Target, a DUF4275 family protein from Roseateles sp.: MPRFNAWKFPEGIVVPGASVRHFTEAEAAALTAAWLAAFGTDRDGVKATGPKGYLWHVFSAGRYPCTAREDARSTYRLQSEAEYLVLLNGGRAAVATDALPLEVPLADYCVFPPNLAWTMAFTHEAPLDGPFFARHARFDELSKSNLALVRKKQAAEAAKAKGWP

Starting design, a 78-residue minibinder: MSKKEKIHKKYIRLIKKFIKNFMEDYNKQWEKFMKELDKKGGFSKEEKKKLEKEFDEKADKRFRKELKEFKERFKKEN

Predicted structure:
Amino acid sequence: MPRFNAWKFPEGIVVPGASVRHFTEAEAAALTAAWLAAFGTDRDGVKATGPKGYLWHVFSAGRYPCTAREDARSTYRLQSEAEYLVLLNGGRAAVATDALPLEVPLADYCVFPPNLAWTMAFTHEAPLDGPFFARHARFDELSKSNLALVRKKQAAEAAKAKGWP
Amino acid sequence: MSKKEKIHKKYIRLIKKFIKNFMEDYNKQWEKFMKELDKKGGFSKEEKKKLEKEFDEKADKRFRKELKEFKERFKKEN
Repeated sequence: MPRFNAWKFPEGIVVPGASVRHFTEAEAAALTAAWLAAFGTDRDGVKATGPKGYLWHVFSAGRYPCTAREDARSTYRLQSEAEYLVLLNGGRAAVATDALPLEVPLADYCVFPPNLAWTMAFTHEAPLDGPFFARHARFDELSKSNLALVRKKQAAEAAKAKGWP
Repeated sequence: MSKKEKIHKKYIRLIKKFIKNFMEDYNKQWEKFMKELDKKGGFSKEEKKKLEKEFDEKADKRFRKELKEFKERFKKEN
């Protein structure tokens, strides 16, 4: 009986050389709850994730506005954030990183900035289903905050290059 | 295809191969481990569960270490 699942280690999805910060299992569960609060509520009260608990079922079930497949990938490639979270399906593992995470065709995971302004949901069923890209209901406000973080990070990098604390 | 895209595609190909090789070795070690437990005998259900958990915790640590080394080598070479 195979017991080991290599995809429970989200750092494999992180771009080589990018930063990796690990969340605890409790923190990953909290991130899953936050993700579902942002995207997981459907209009008729039906559970969005179904009995198997795949987060991307919210989108494949048509319960939240999204783009799919190559349209989603095109939007995803243009994202620029100070930090990205990678949350594995199942809610037990997550990492933070500073480069846009890779698409790995064998895994189910979500990528989003910490404030959930947007999410990409990668599926193991591509190309038949997904990936999906969606924006938070408050995208305009949240993306403005995220741009401020990017600018703050750039200023800190510039100060470091000059030797200022 | 951009240089960045070529490097990322190469990484995906190589990490899949790395994982495949690790899983093959893990399965061999697991089978050997289970055979030794059966051969010795005398373990309670709870004792077997504890030993299996310890085996998997060691595998988790080894995988994470080897994955880190793989990613460092990849970055150095690319």

The site lies mostly near the target's N-terminus. It runs from a loop bearing Arg3 and Phe4, through a partly helical stretch from Ala6 to Gly12, to a loop from Val14 to Gly17, with Leu102 and Pro105 close by. The binder covers it with two helices. All structures and binding effects here, however plausible, are computed rather than measured.

Every swap is made in the binder, and each mutant is compared with the baseline, the best design so far.

## Mutant 1

Q: How does a mutant with lysine in place of Tyr11 and phenylalanine in place of Arg64 bind, compared with the baseline?

A: It is predicted to bind far more weakly, and no reliable complex emerges. In the baseline, Tyr11 on the first helix hydrogen-bonds to the backbone of the target's Gly12 and rests against its Pro16 and Leu102. Arg64, on the second helix, lies against the target's Phe9 and forms a salt bridge with its Glu11. Lysine lacks the ring and phenylalanine the charge, so either swap could be responsible.

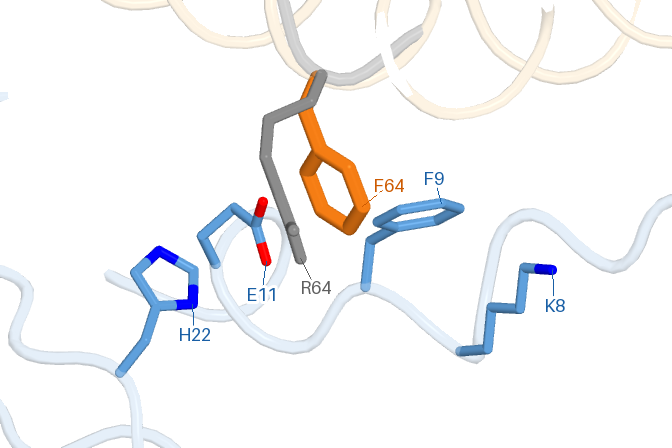
Phenylalanine in place of Arg64, overlaid on the earlier pose near the target's Lys8, Phe9 and Glu11, with the old side chain gray, the new one orange and target residues blue. These views use one predicted model apiece and draw its polar contacts as dashes; only those that persist from model to model count as bonds in the text.

## Mutant 2

Q: With phenylalanine in place of Met23 and methionine in place of Trp30, is binding tightened or loosened?

A: Greatly loosened, by the look of the prediction, which offers no dependable pose. On the first helix, Met23 touches the target's Phe4 and Trp30 its Arg3. A rigid ring may crowd position 23, or methionine may be a poor substitute for the broad face of tryptophan.

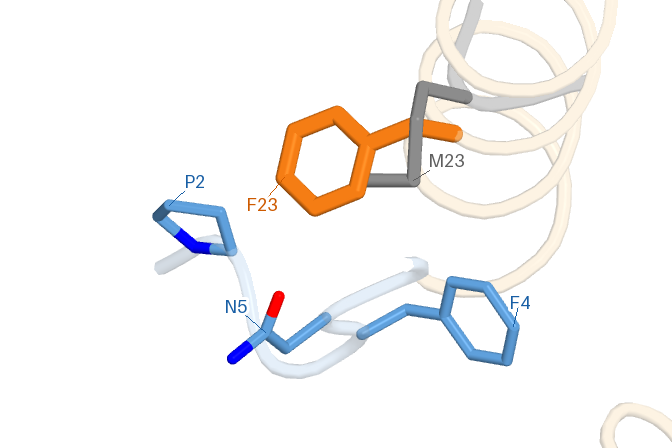
Phenylalanine in place of Met23, overlaid on the earlier pose beside the target's Pro2, Phe4 and Asn5.

## Mutant 3

Q: Good or bad for binding: aspartate in place of Phe63 and phenylalanine in place of Lys71?

A: Very bad, as modelled, with no convincing placement on the target. Phe63 normally nestles among the target's Phe4, Ala6 and Phe9, a nonpolar patch where burying a charge should be costly. Farther along the second helix, Lys71 hydrogen-bonds to the backbone of the target's Glu11 and Val14, which a phenylalanine side chain cannot do.

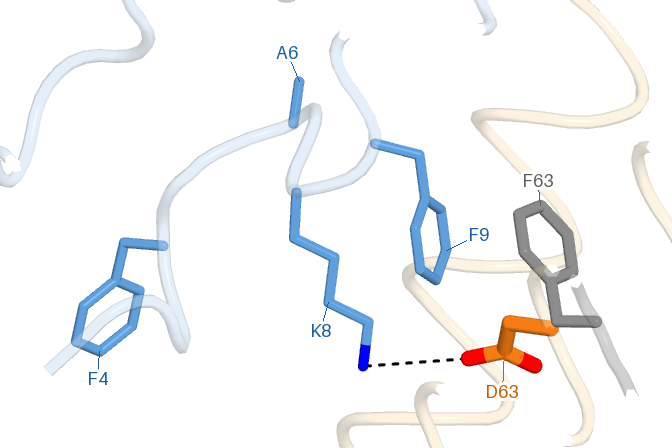
Aspartate in place of Phe63, with the target's Phe4, Ala6, Lys8 and Phe9.

## Mutant 4

Q: Glycine in place of Tyr11 and tryptophan in place of Asp56 would impair recognition of the target. True?

A: True; recognition is predicted to suffer severely, and the pose becomes uncertain. Glycine removes the whole Tyr11 side chain and tends to destabilize helices. Tryptophan puts a bulky, neutral ring where Asp56, on the second helix, forms a salt bridge with the target's Arg3.

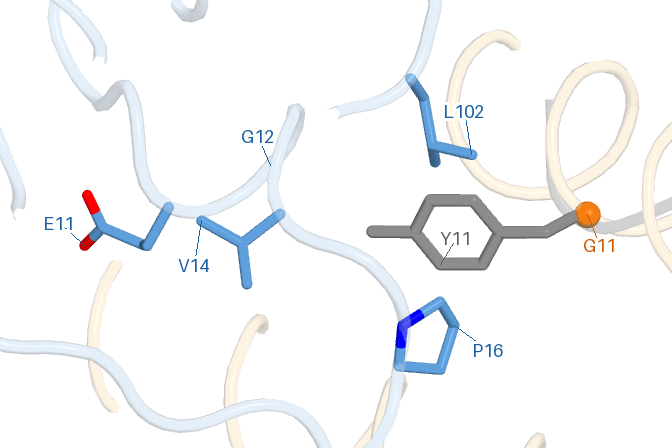
Glycine in place of Tyr11, overlaid on the earlier pose near the target's Gly12, Pro16 and Leu102.

## Mutant 5

Q: How do serine in place of Asp56 and tyrosine in place of Lys71 alter the interaction?

A: The computed interaction is sharply diminished, leaving no trustworthy structure. Serine gives up the charge that pairs with the target's Arg3. Tyrosine can donate a hydrogen bond, but its stiff ring may not reach the backbone of the target's Glu11 and Val14 as flexible lysine does.

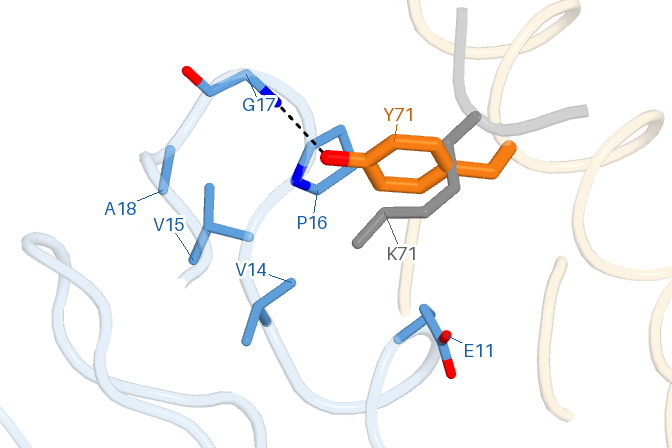
Tyrosine in place of Lys71, with the target's Glu11 and the loop around Val14 and Pro16.

## Mutant 6

Q: Stronger binder, weaker binder or no change: leucine in place of Asp60 and tyrosine in place of Phe63?

A: A much weaker binder, by prediction. Asp60, on the second helix, pairs with the target's Lys8 and touches its Phe9. Leucine loses that salt bridge and lies against the target's Phe4 and Phe9. Tyr63 keeps the target's Phe4 and Ala6 but leaves Phe9, perhaps because its hydroxyl fits poorly in the nonpolar patch. New contacts from the binder's Met23 and Tyr26 do not make up the difference.

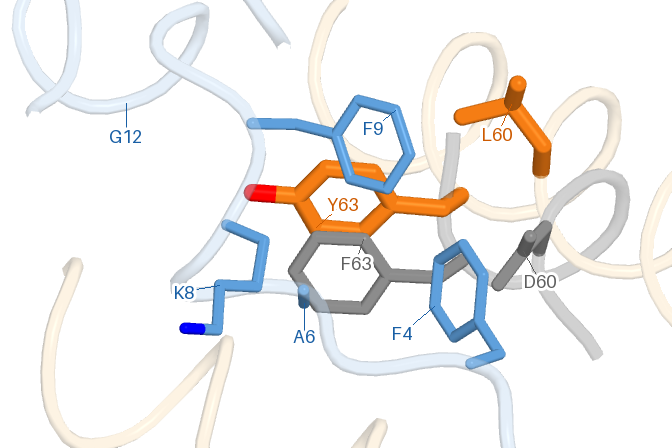
Leucine in place of Asp60 and tyrosine in place of Phe63, with the target's Phe4, Ala6, Lys8 and Phe9.

## Mutant 7

Q: Compared with the baseline, how does a mutant with lysine in place of Asp60 and leucine in place of Arg64 bind?

A: Far more weakly, in a prediction that cannot settle on a pose. Neither new side chain can keep the old salt bridge. Lys60 would bring a positive charge toward the target's Lys8, and Leu64 has no charge to offer its Glu11.

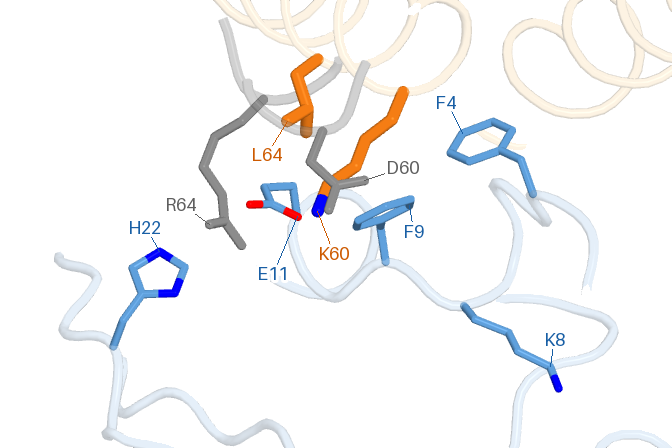
Lysine in place of Asp60 and leucine in place of Arg64, with the target's Lys8, Phe9 and Glu11.

## Mutant 8

Q: Do phenylalanine in place of Tyr11 and lysine in place of Asp60 tighten or loosen binding?

A: They are predicted to loosen it greatly, and the binder finds no secure position. Phenylalanine keeps the ring but lacks the hydroxyl for bonding to the target's Gly12. Since Lys60 may also repel the target's Lys8, the hydroxyl's own worth remains unknown.

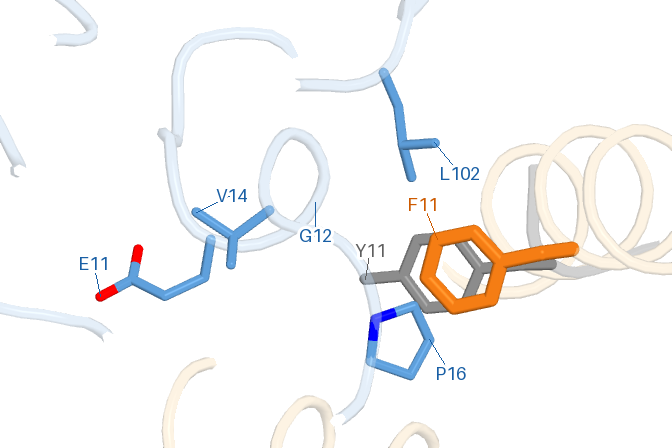
Phenylalanine in place of Tyr11, with the target's Gly12, Pro16 and Leu102.

## Mutant 9

Q: Are asparagine in place of Asp56 and serine in place of Asp60 good or bad for binding?

A: Neither; predicted binding is about the same, so the baseline stays. The salt bridges these positions made to the target's Arg3 and Lys8 disappear. However, Asn56 lies along Arg3 and hydrogen-bonds to the backbone of the target's Pro2 and Phe4, while Ser60 touches its Phe4 and Phe9. The binder's Tyr26 also bonds to that Phe4 backbone. These two charges thus seem replaceable, possibly because new hydrogen bonds compensate.

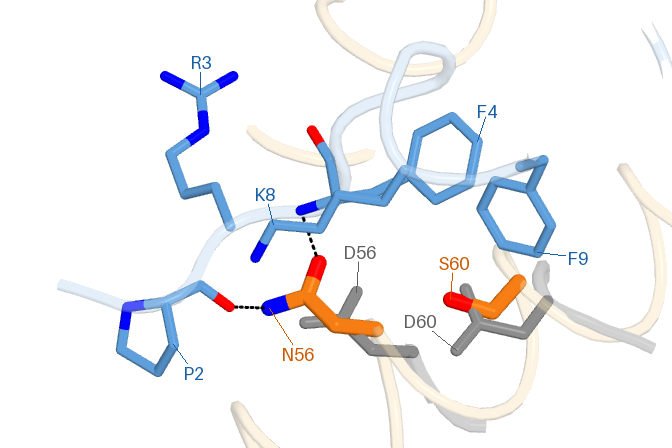
Asparagine in place of Asp56 and serine in place of Asp60, with the target's Pro2, Arg3, Phe4, Lys8 and Phe9.

## Mutant 10

Q: True or false: arginine in place of Tyr11 and lysine in place of Ile12 would impair recognition?

A: True; modelled recognition is badly impaired, with no credible pose. In the baseline, Ile12 only grazes the target's Leu102, Glu103 and Pro105, while Tyr11 sits against its Pro16 and Leu102. Long, charged side chains probably suit this largely nonpolar surface poorly.

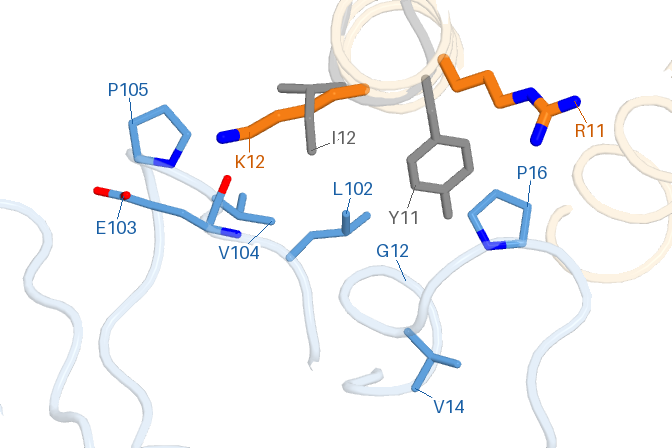
Arginine in place of Tyr11 and lysine in place of Ile12, overlaid on the earlier pose near the target's Gly12, Pro16, Leu102 and Pro105.

## Mutant 11

Q: What do glutamate in place of Asp60 and tyrosine in place of Phe63 do to the interaction?

A: They diminish it greatly, according to the prediction. Glu60 keeps the charge yet loses the bridge to the target's Lys8, lying against its Phe4 and Phe9 instead. Tyr63 retains the old ring's partners. Farther away, the binder's Tyr11 and Ile15 release the target's Gly12, and Lys71 loses its bond to the target's Val14. Even conservative swaps here may shift the whole binder.

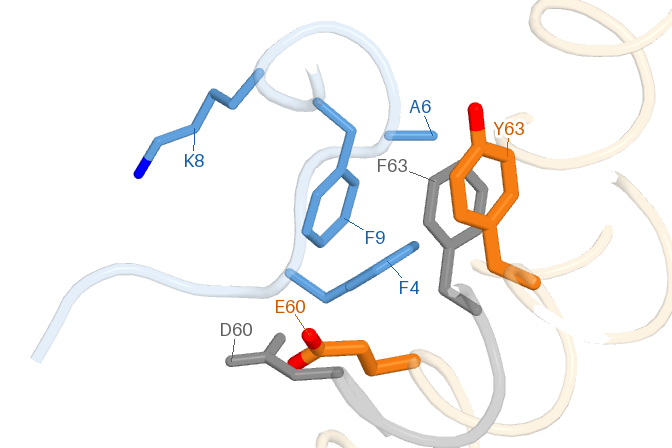
Glutamate in place of Asp60 and tyrosine in place of Phe63, with the target's Phe4, Ala6, Lys8 and Phe9.

## Mutant 12

Q: Which bin fits methionine in place of His8 and arginine in place of Asp60: stronger binder, weaker binder or no change?

A: Weaker binder, by a wide computed margin. His8, on the first helix, touches the target's Val15 and Leu102, whereas methionine only brushes Leu102. Arg60 trades the bridge to the target's Lys8 for contact with its Phe4 and Phe9. The same links to the target's Gly12 and Val14 vanish as in mutant 11, hinting that a long side chain at position 60 displaces the binder.

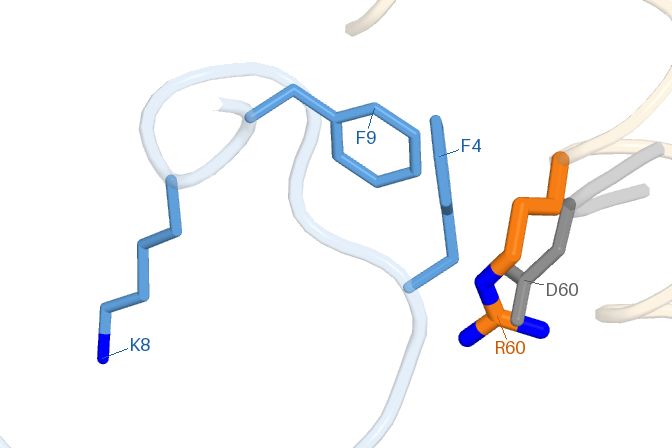
Arginine in place of Asp60, with the target's Phe4, Lys8 and Phe9.

## Mutant 13

Q: How does a mutant with valine in place of Ile12 and leucine in place of Lys16 compare with the baseline?

A: It is predicted to bind more tightly, and becomes the new baseline. Lys16, on the first helix, hardly reaches the target's Pro105 and Leu106, but leucine settles against its Trp7 and Pro105. Val12 makes the same glancing contacts as isoleucine. The binder's Tyr26 also gains contact with the target's Pro2 and backbone hydrogen bonds to its Arg3 and Phe4. Leucine's nonpolar fit is a plausible cause, though neither swap is tested alone.

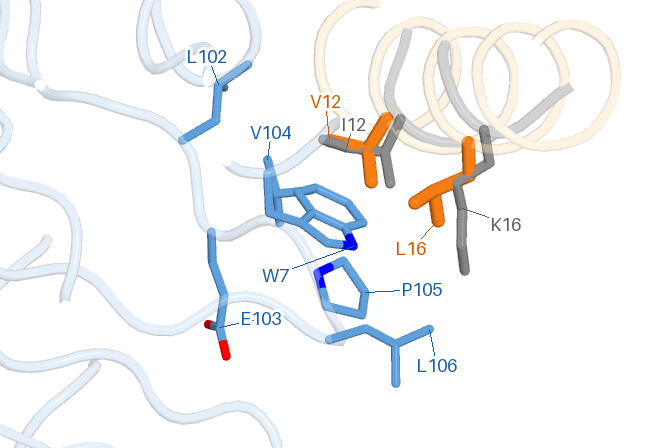
Valine in place of Ile12 and leucine in place of Lys16, with the target's Trp7, Leu102 and Pro105.

## Mutant 14

Q: With glutamate in place of both His8 and Met23, is binding tightened or loosened?

A: Tightened, the prediction suggests, so both swaps join Val12 and Leu16 in the baseline. Glu8 keeps the target's Leu102 but not its Val15, and Glu23 only skims the Phe4 that methionine rested on. The binder's Tyr26 leaves the target's Pro2 and the Arg3 backbone, now lying against Arg3 and hydrogen-bonding to its side chain. Leu16 loses the target's Trp7. Neither glutamate forms a salt bridge to the target, and the contacts do not clearly explain the gain.

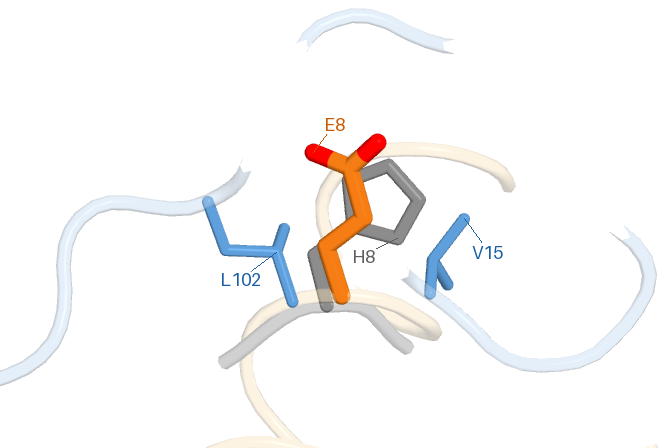
Glutamate in place of His8, with the target's Val15 and Leu102.

## Mutant 15

Q: Good or bad for binding: phenylalanine in place of Trp30 and arginine in place of Lys48?

A: Neither, as modelled, and the swaps are not kept. Phenylalanine lies against the target's Arg3 as tryptophan does, suggesting that a smaller aromatic ring suffices. Position 48, on the second helix, makes no lasting contact with the target either way.

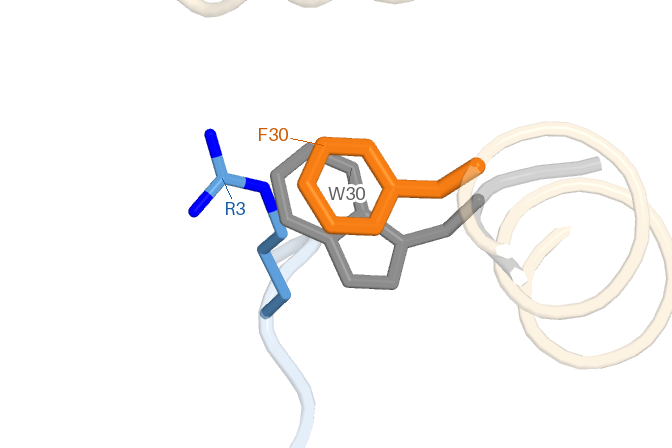
Phenylalanine in place of Trp30, with the target's Arg3.

## Mutant 16

Q: Arginine in place of Lys48 and leucine in place of Lys75 would impair recognition. True?

A: Not true; predicted recognition stays about steady, and the baseline is unchanged. Arg48 again stays clear of the target. Lys75, near the end of the second helix, touches the target's Gly17, and leucine adds its Pro16 without evident benefit.

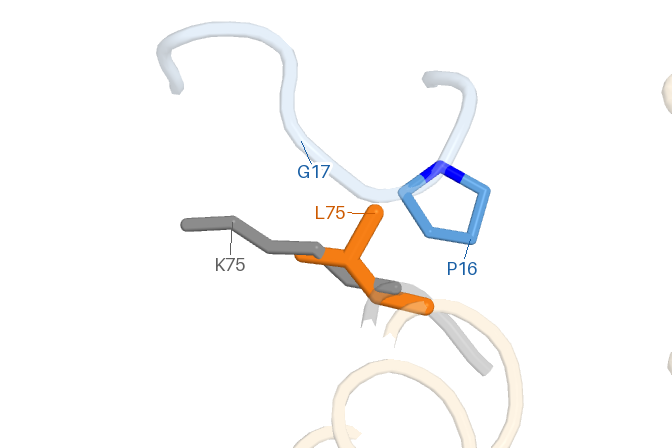
Leucine in place of Lys75, with the target's Pro16 and Gly17.

## What the target wants

The best design is mutant 14, which carries Glu8, Val12, Leu16 and Glu23 and is predicted to bind far better than the start, with a confidently modelled interface.

Final design: MSKKEKIEKKYVRLILKFIKNFEEDYNKQWEKFMKELDKKGGFSKEEKKKLEKEFDEKADKRFRKELKEFKERFKKEN

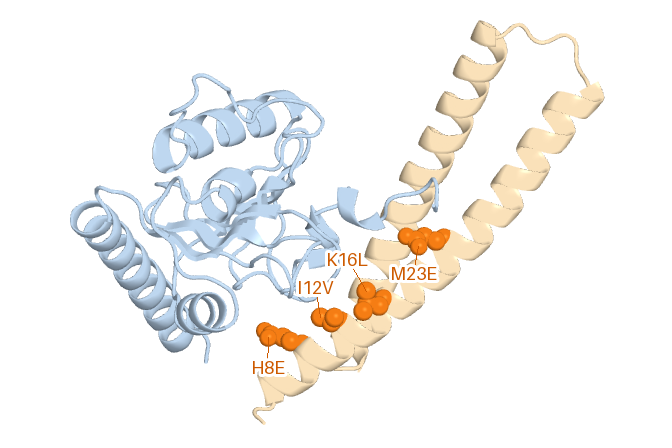
The whole final complex, with the target pale blue, the binder pale orange and the side chains that differ from the start as orange spheres.

The predictions favor keeping a nonpolar core, with the binder's Phe22 and Phe63 against the target's Phe4, Ile19 against its Ala6 and Trp7, and Ile15 and Leu67 against its Gly12. They also favor Tyr11 and Lys71 for hydrogen bonds to the target's backbone, and Arg64 opposite its Glu11. Every mutant altering binder position 11, 63, 64 or 71 fares far worse, though always with a second swap that may share the blame.

Around the target's Arg3, the modelled preference is for Tyr26, an aromatic ring at position 30, and aspartate or asparagine at 56. Position 60 appears to suit a small polar residue, either aspartate or serine paired with Asn56. Facing the target's Leu102 and Pro105, the predictions favor valine at 12 together with leucine at 16, and they favor glutamates at 8 and 23 as a pair. Positions 48 and 75 tolerate the swaps tried.

The predictions argue against larger or positively charged side chains at binder position 60, a charge or hydroxyl at 63, rings at 71, and giving up Tyr11 or Arg64.